Interviewer: Which surface does the binder cover on our target, the large ribosomal subunit protein bL12 of Ureaplasma parvum serovar 3?

The target sequence is: MSKLTIEQFIAAIKEMSMLELNDLVKAIETEFGVSAAAPVAAAAAPVAAEAPTEVTIKLVEAGTNKVGVIKLIREITGLGLMEAKTAAETAGSVIKEDVKTEEANEIKKKFDELGAKVQLV

The starting minibinder, 90 residues long, is: SSWRERRRRRAARILVRMAYKAMDIKAERPDGTLDPEDRRLFLRRTREAIRLATDPEVLRDLRELERMLRNGPLDEAVVMHMIDITERLQ

Modelled complex:
Amino acid sequence: MSKLTIEQFIAAIKEMSMLELNDLVKAIETEFGVSAAAPVAAAAAPVAAEAPTEVTIKLVEAGTNKVGVIKLIREITGLGLMEAKTAAETAGSVIKEDVKTEEANEIKKKFDELGAKVQLV
Amino acid sequence: SSWRERRRRRAARILVRMAYKAMDIKAERPDGTLDPEDRRLFLRRTREAIRLATDPEVLRDLRELERMLRNGPLDEAVVMHMIDITERLQ
């Protein structure tokens, strides 16, 4: 019988180097097809601070290409021209909430190309 | 060439300034009413940009902008057309 107690497992881990621990984590992730870094609690109500699957996009600064930023804000939000201008001129404006991280990274890239700074929170 | 690039950047600056002035006017008059002095200024700046432009598609867009500025108010569509031209010039 090869089942380890938790104490035996911890003892083995204590003897491992950081490189060996990293390799163990990678092997576990490969074997089970998941990240070992964060277990998922399926029964509890979602906590807003859990896993970065969704983020909020905030505009830190518009940069020098403000008209391009205004256009991008209109495209993302559907705001009218004057509302988009106000958002572009307001530091910390929330551009979009609850955006999937992958989509948020694409949007951030568009703002970066215009010389703007956004924050994903 | 660097000559064409400098002309393109100058035309872009003209359109950016026009777009911002147009937005300021709309903030004061949401219907986009354009008094004769401002209309003359926008037409003059558009014609300056036409003289600077070397790309046939940009020229077509600038001539459409000039046509829009001859008649009617500064609708959101007019201001967005200014912004779209700027994007093509950058």

Designer: It covers a mostly helical patch where the target's hydrophobic Val67, Ile70, Leu81 and Met82 lie among positively charged Lys66, Lys71, Arg74 and Lys85, with Asn65 in an adjoining loop. The binder meets it mainly with helices 1 and 4. All structures and outcomes here come from computation, not measurement.

Interviewer: How does the first trial go, with p.Glu76Ile in the binder's helix 4?

Designer: It ranks far worse than the start. Glu76 forms a salt bridge with target Arg74, hydrogen-bonds to the backbone of target Leu81 and rests against that residue. The variant has no reliable pose, but isoleucine cannot make those polar bonds, which probably explains the drop.

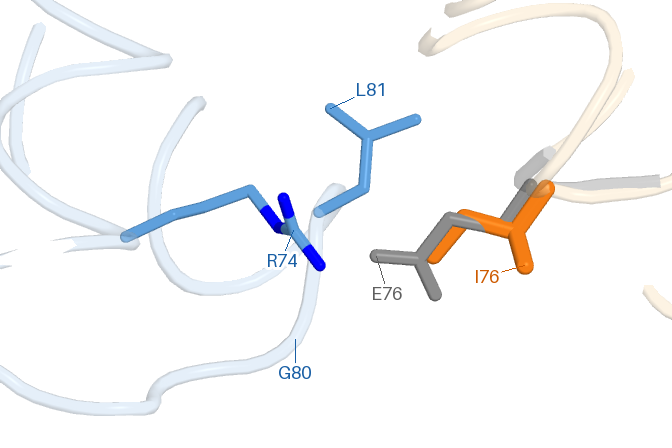
The p.Glu76Ile variant laid onto the earlier pose, with the old side chain gray, the new one orange, and target Arg74, Gly80 and Leu81 blue. The close-ups each come from a single predicted structure, whose polar contacts are dashed; only those that persist from model to model count as bonds in the text.

Interviewer: What about p.Lys26Gln in helix 1 with p.Glu87Asp in helix 4?

Designer: The ranking is essentially unchanged, so the start remains the current lead. Binder position 26 trades a faint contact with target Met82 for one with Leu81. The shorter Asp87 stops packing against target Lys71 but keeps the salt bridge, which may suffice in this pose.

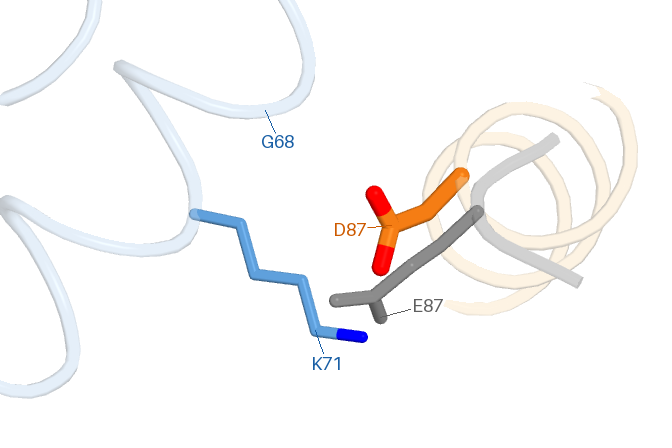
The p.Glu87Asp edit beside target Gly68 and Lys71.

Interviewer: And p.Glu76Val with p.Thr86Trp, both in helix 4?

Designer: That pair ranks worse, and its placement is uncertain. Valine removes the charge that pairs with target Arg74, while tryptophan adds bulk where threonine only grazes target Val67. Either could be responsible.

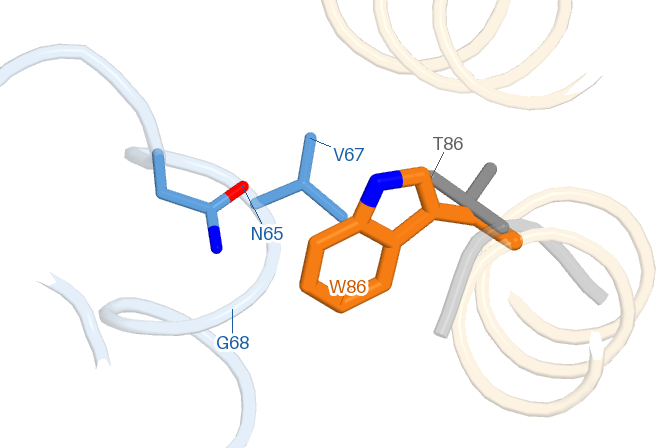
The p.Thr86Trp edit with target Asn65, Val67 and Gly68.

Interviewer: What does p.Asp24Ile do in helix 1?

Designer: It ranks worse, with no dependable pose. Asp24 hardly reaches target Lys85, so direct contacts explain little. An acid may help simply by lying near this positive patch.

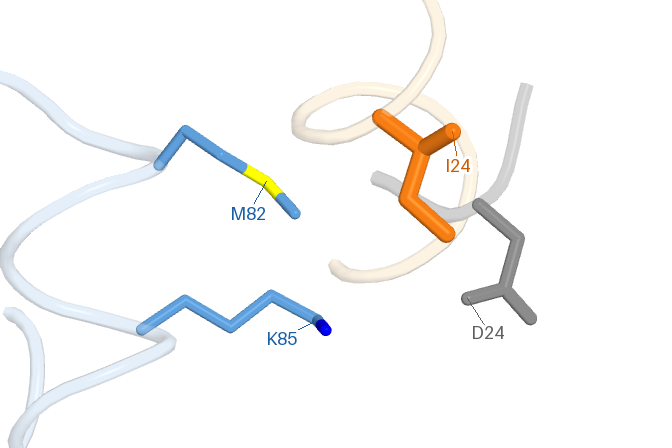
The p.Asp24Ile edit near target Met82 and Lys85.

Interviewer: Suppose p.Lys26Met, p.Glu76Val and p.Met80Trp come together?

Designer: The result ranks worse and cannot be placed with confidence. Lys26 has little contact to lose, but Glu76's salt bridge goes again, and a rigid ring replaces the flexible Met80 that helix 4 lays against target Lys71 and Arg74. The trial cannot separate these effects.

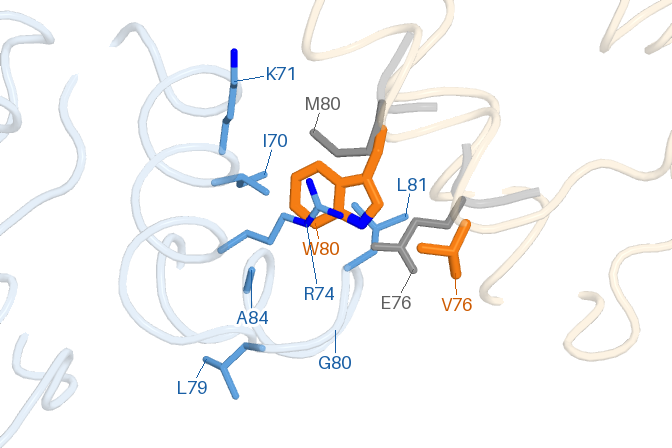
The p.Met80Trp and p.Glu76Val edits among target Ile70, Lys71, Arg74 and Leu81.

Interviewer: How do p.Tyr20Arg, p.Ala27Tyr and p.Val79Phe fare?

Designer: They rank far worse, leaving the pose unresolved. In helix 1, Tyr20 lies against target Lys66, Val67 and Lys85, where arginine might be repelled. The other edits could crowd the interface, enlarging Ala27 near target Met82 and helix 4's Val79 against target Leu81.

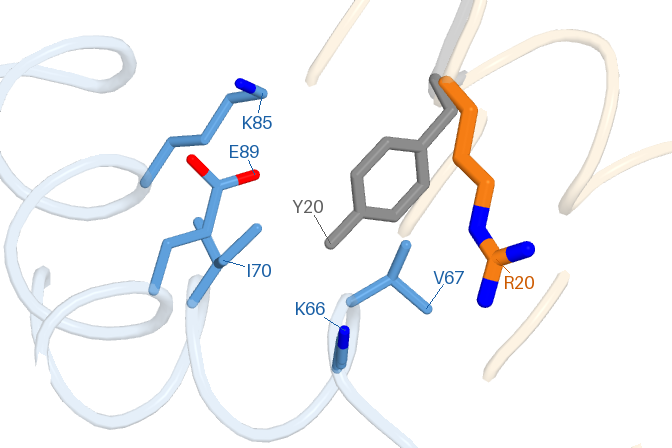
The p.Tyr20Arg edit laid onto the earlier pose, with target Lys66, Val67 and Lys85.

Interviewer: What happens with p.Gln90Ile, in the loop at the binder's tip?

Designer: This one ranks worse. Gln90 hydrogen-bonds to target Asn65, which isoleucine's side chain cannot do. That loss is a plausible cause, though the new contacts are unclear.

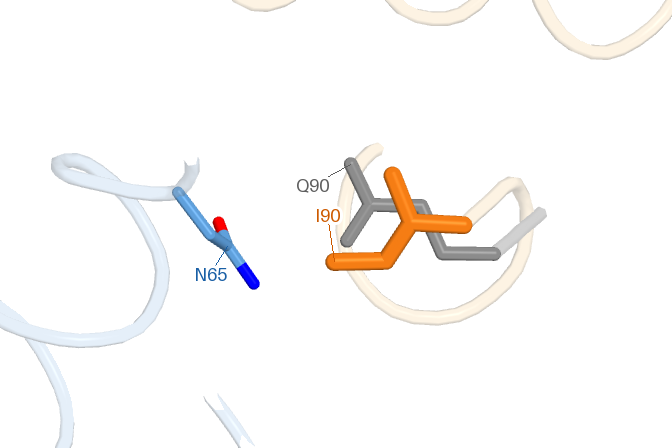
The p.Gln90Ile edit beside target Asn65.

Interviewer: And p.Thr86Ala in helix 4?

Designer: It ranks better and becomes the current lead. Both side chains merely brush target Val67, and the binder's Glu87 stops packing against target Lys71, so the contacts don't explain the gain. Alanine's preference for helices may contribute.

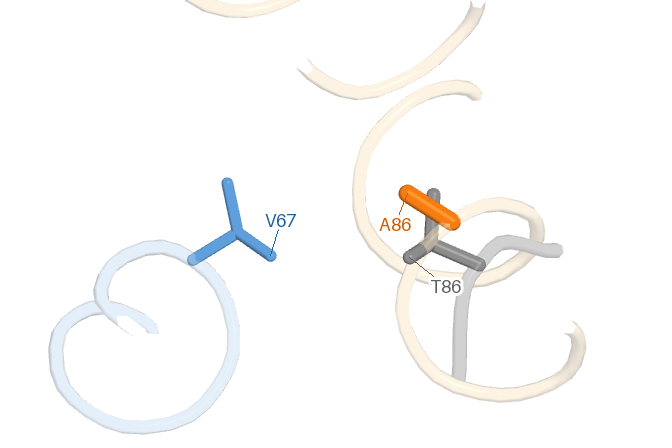
The p.Thr86Ala edit beside target Val67.

Interviewer: With Ala86 in place, what comes of p.Met23Phe in helix 1?

Designer: The design ranks better, so Phe23 is carried forward. Like methionine, it nestles against target Ile70, Leu81, Met82 and Lys85. A broad, stiff ring may fill that largely hydrophobic site more snugly.

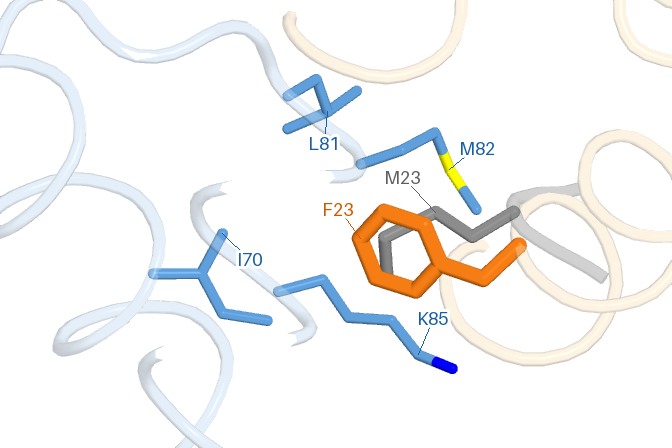
The p.Met23Phe edit among target Ile70, Leu81, Met82 and Lys85.

Interviewer: What about p.Tyr20Leu, p.Phe23Asp and p.Ile83Leu together?

Designer: They rank better, and all three enter the current lead. The pose shifts. Asp23 forms a salt bridge with target Arg74, and both touches target Leu81 and hydrogen-bonds to its backbone, while the binder's Glu76 gives up its contacts with Leu81. Whereas Tyr20 rests on target Val67, Leu20 covers target Leu81, Met82 and Lys85, much of Phe23's former site. In helix 4, Leu83 keeps target Val67 and Lys71 and adds Leu81.

Elsewhere, binder Glu87 settles against target Asn65 and Val67, binder Val16 draws away from Val67, and binder Lys26 approaches the similarly charged target Arg74. The residues seem to exchange roles, and no single edit can take the credit.

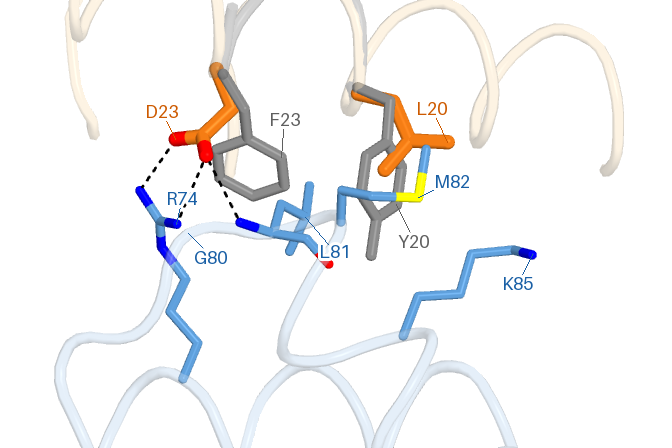
The p.Phe23Asp and p.Tyr20Leu edits, with the old binder laid onto the new pose beside target Arg74, Leu81, Met82 and Lys85.

Interviewer: How does p.Glu87Asn compare with that design?

Designer: It ranks far worse, without a trustworthy pose. In the current lead, Glu87 hydrogen-bonds to target Asn65, lies along Asn65, Val67 and Gly68, and pairs with Lys71's charge. Neutral, shorter asparagine cannot form the salt bridge and probably lacks the reach too.

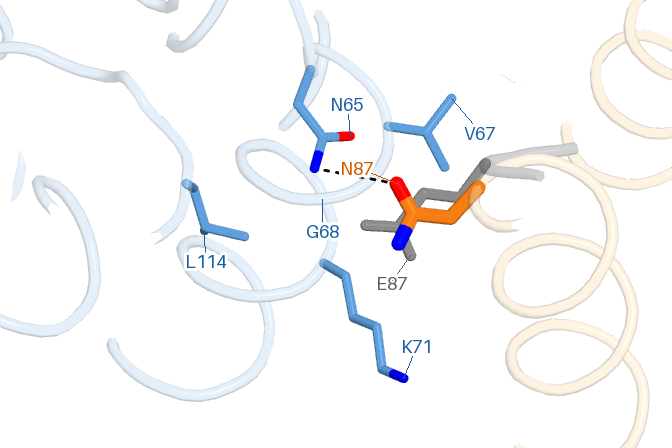
The p.Glu87Asn edit with target Asn65, Val67, Gly68 and Lys71.

Interviewer: And p.Val16Met in helix 1 with p.Met80Gln in helix 4?

Designer: This pair ranks better, and both are kept. Val16 only skims target Val67 and Lys85, while the longer Met16 packs against Val67. Position 80 goes from resting on target Lys71 to lightly touching Lys71 and Arg74. Binder Gln90 gains a hydrogen bond to the backbone of target Lys66, and binder Leu83 leaves target Val67. Methionine's reach may help, but neither edit is tested alone.

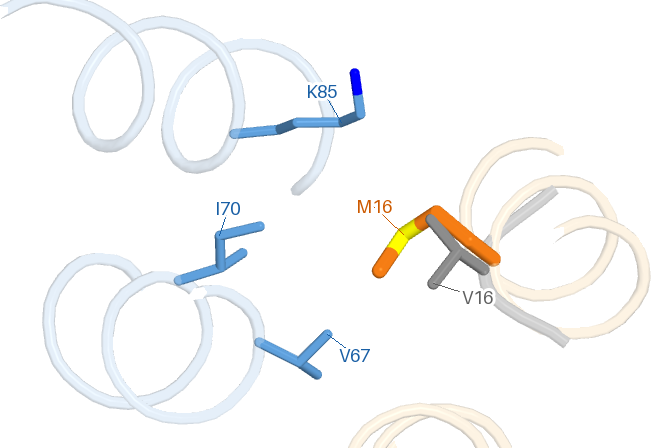
The p.Val16Met edit with target Val67, Ile70 and Lys85.

Interviewer: What follows from p.Asp23Phe, p.Leu83Ala and p.Gln90Ala?

Designer: The variant ranks far worse, and no clear pose emerges. Phenylalanine cannot make Asp23's polar bonds. The alanines trim Leu83, which contacts target Lys71 and Leu81, and Gln90, which hydrogen-bonds to target Asn65 and the backbone of Lys66 and Val67. Phe23's earlier benefit may depend on the earlier pose, though the alanines could also explain the drop.

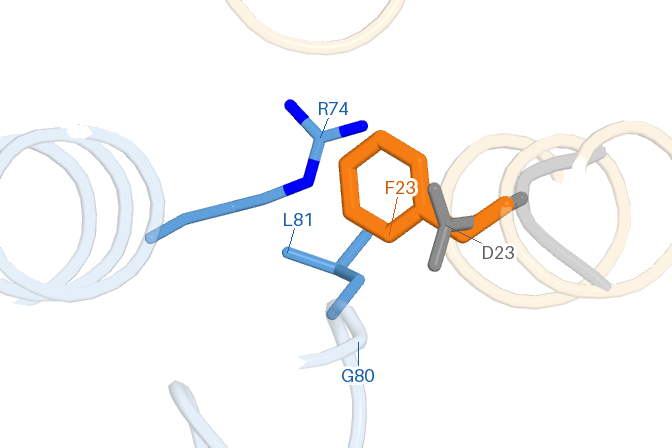
The p.Asp23Phe edit laid onto the current lead's pose, with target Arg74, Gly80 and Leu81.

Interviewer: What does p.Glu87Asp do by itself at this point?

Designer: Here it ranks worse. Asp87 keeps the salt bridge to target Lys71 and packs against Val67 and Lys71, but loses Asn65 and Gly68. Binder Gln90 also loses its bond to target Lys66's backbone. Given the earlier neutral trial containing this edit, length seems to matter once the shifted pose puts Glu87 against target Asn65.

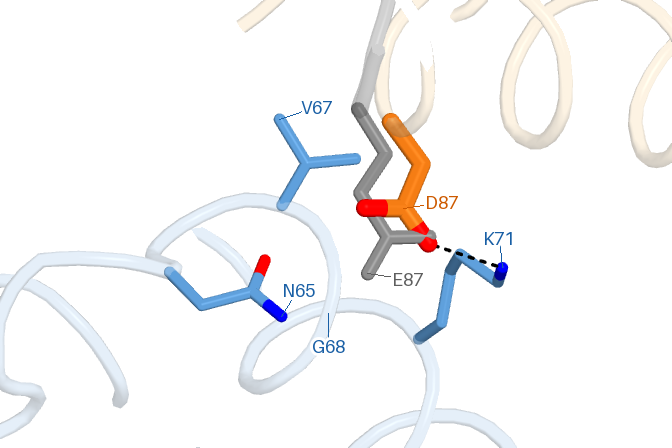
The p.Glu87Asp edit with target Asn65, Val67, Gly68 and Lys71.

Interviewer: How about p.Leu20Tyr, p.Asp23Gly and p.Lys26Leu, all in helix 1?

Designer: Together they rank far worse, with the placement in doubt. Glycine removes Asp23's salt bridge and may loosen the helix, while tyrosine may not fit Leu20's spot on target Leu81 and Met82. Any relief from removing Lys26's charge near target Arg74 is apparently outweighed.

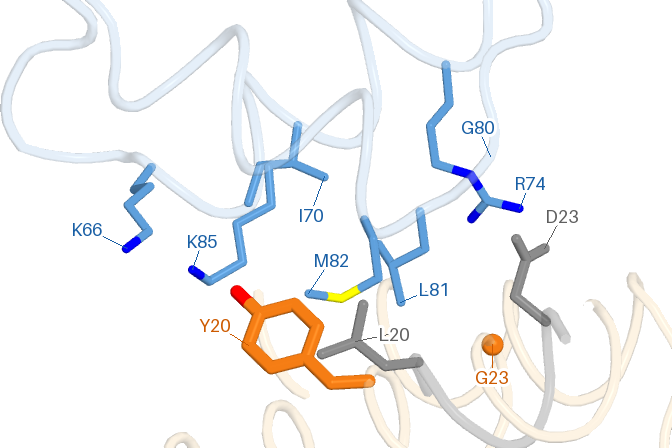
The p.Leu20Tyr and p.Asp23Gly edits among target Arg74, Leu81, Met82 and Lys85.

Interviewer: And p.Asp23Phe with p.Leu83Val and p.Glu87Asp?

Designer: That combination ranks far worse and yields no convincing pose. It removes an acid facing target Arg74, shrinks the side chain against target Lys71 and Leu81, and includes an edit at position 87 that is unfavorable alone. Each may contribute.

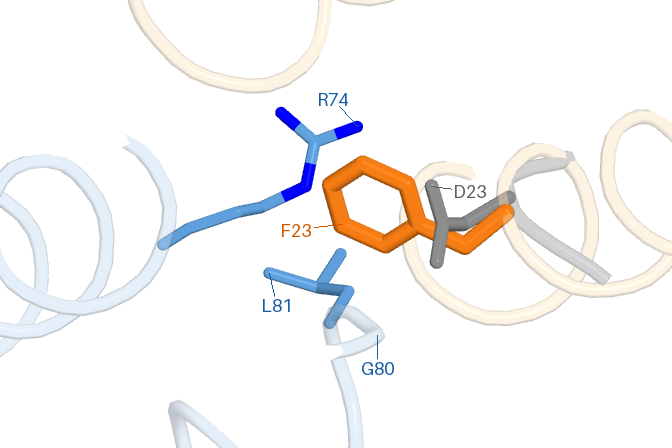
The p.Asp23Phe edit overlaid on the current lead's pose, beside target Arg74, Gly80 and Leu81.

Interviewer: Which design is best overall?

Designer: The one carrying p.Val16Met, p.Tyr20Leu, p.Met23Asp, p.Met80Gln, p.Ile83Leu and p.Thr86Ala. It ranks far better than the start, and its interface is confidently predicted.

Its sequence is: SSWRERRRRRAARILMRMALKADDIKAERPDGTLDPEDRRLFLRRTREAIRLATDPEVLRDLRELERMLRNGPLDEAVVQHMLDIAERLQ

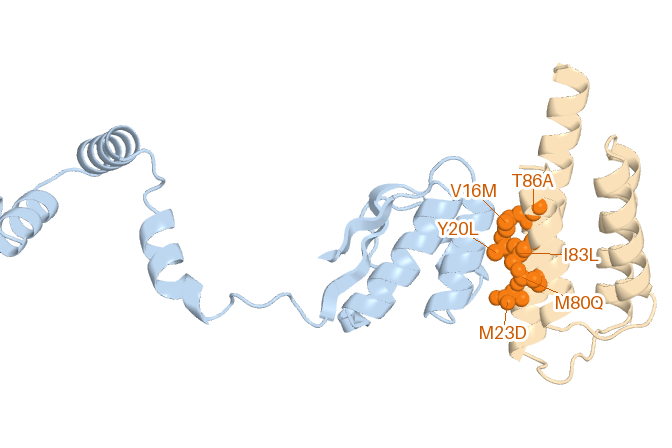
The whole final complex, with the target pale blue, the binder pale orange and side chains that differ from the start as orange spheres.

Interviewer: So what does this target want from a binder?

Designer: The predictions favor hydrophobic packing bordered by acids. Binder Met16 covers target Val67, Leu20 covers target Leu81 and Met82, and Leu83 meets target Lys71 and Leu81. Binder Asp23 and Glu76 pair with target Arg74, while Asp84 and Glu87 pair with target Lys71. Hydrogen bonds complete the fit, from Asp23 to target Leu81's backbone and from Glu87 and Gln90 to the region around target Asn65.

In this pose, they favor glutamate's charge and length at binder position 87, and alanine is preferred to threonine at 86 for less certain reasons. They disfavor isoleucine in place of the binder's Asp24, Glu76 or Gln90. Removing Asp23 or shrinking Leu83 also looks best avoided, though that evidence comes only from combined edits.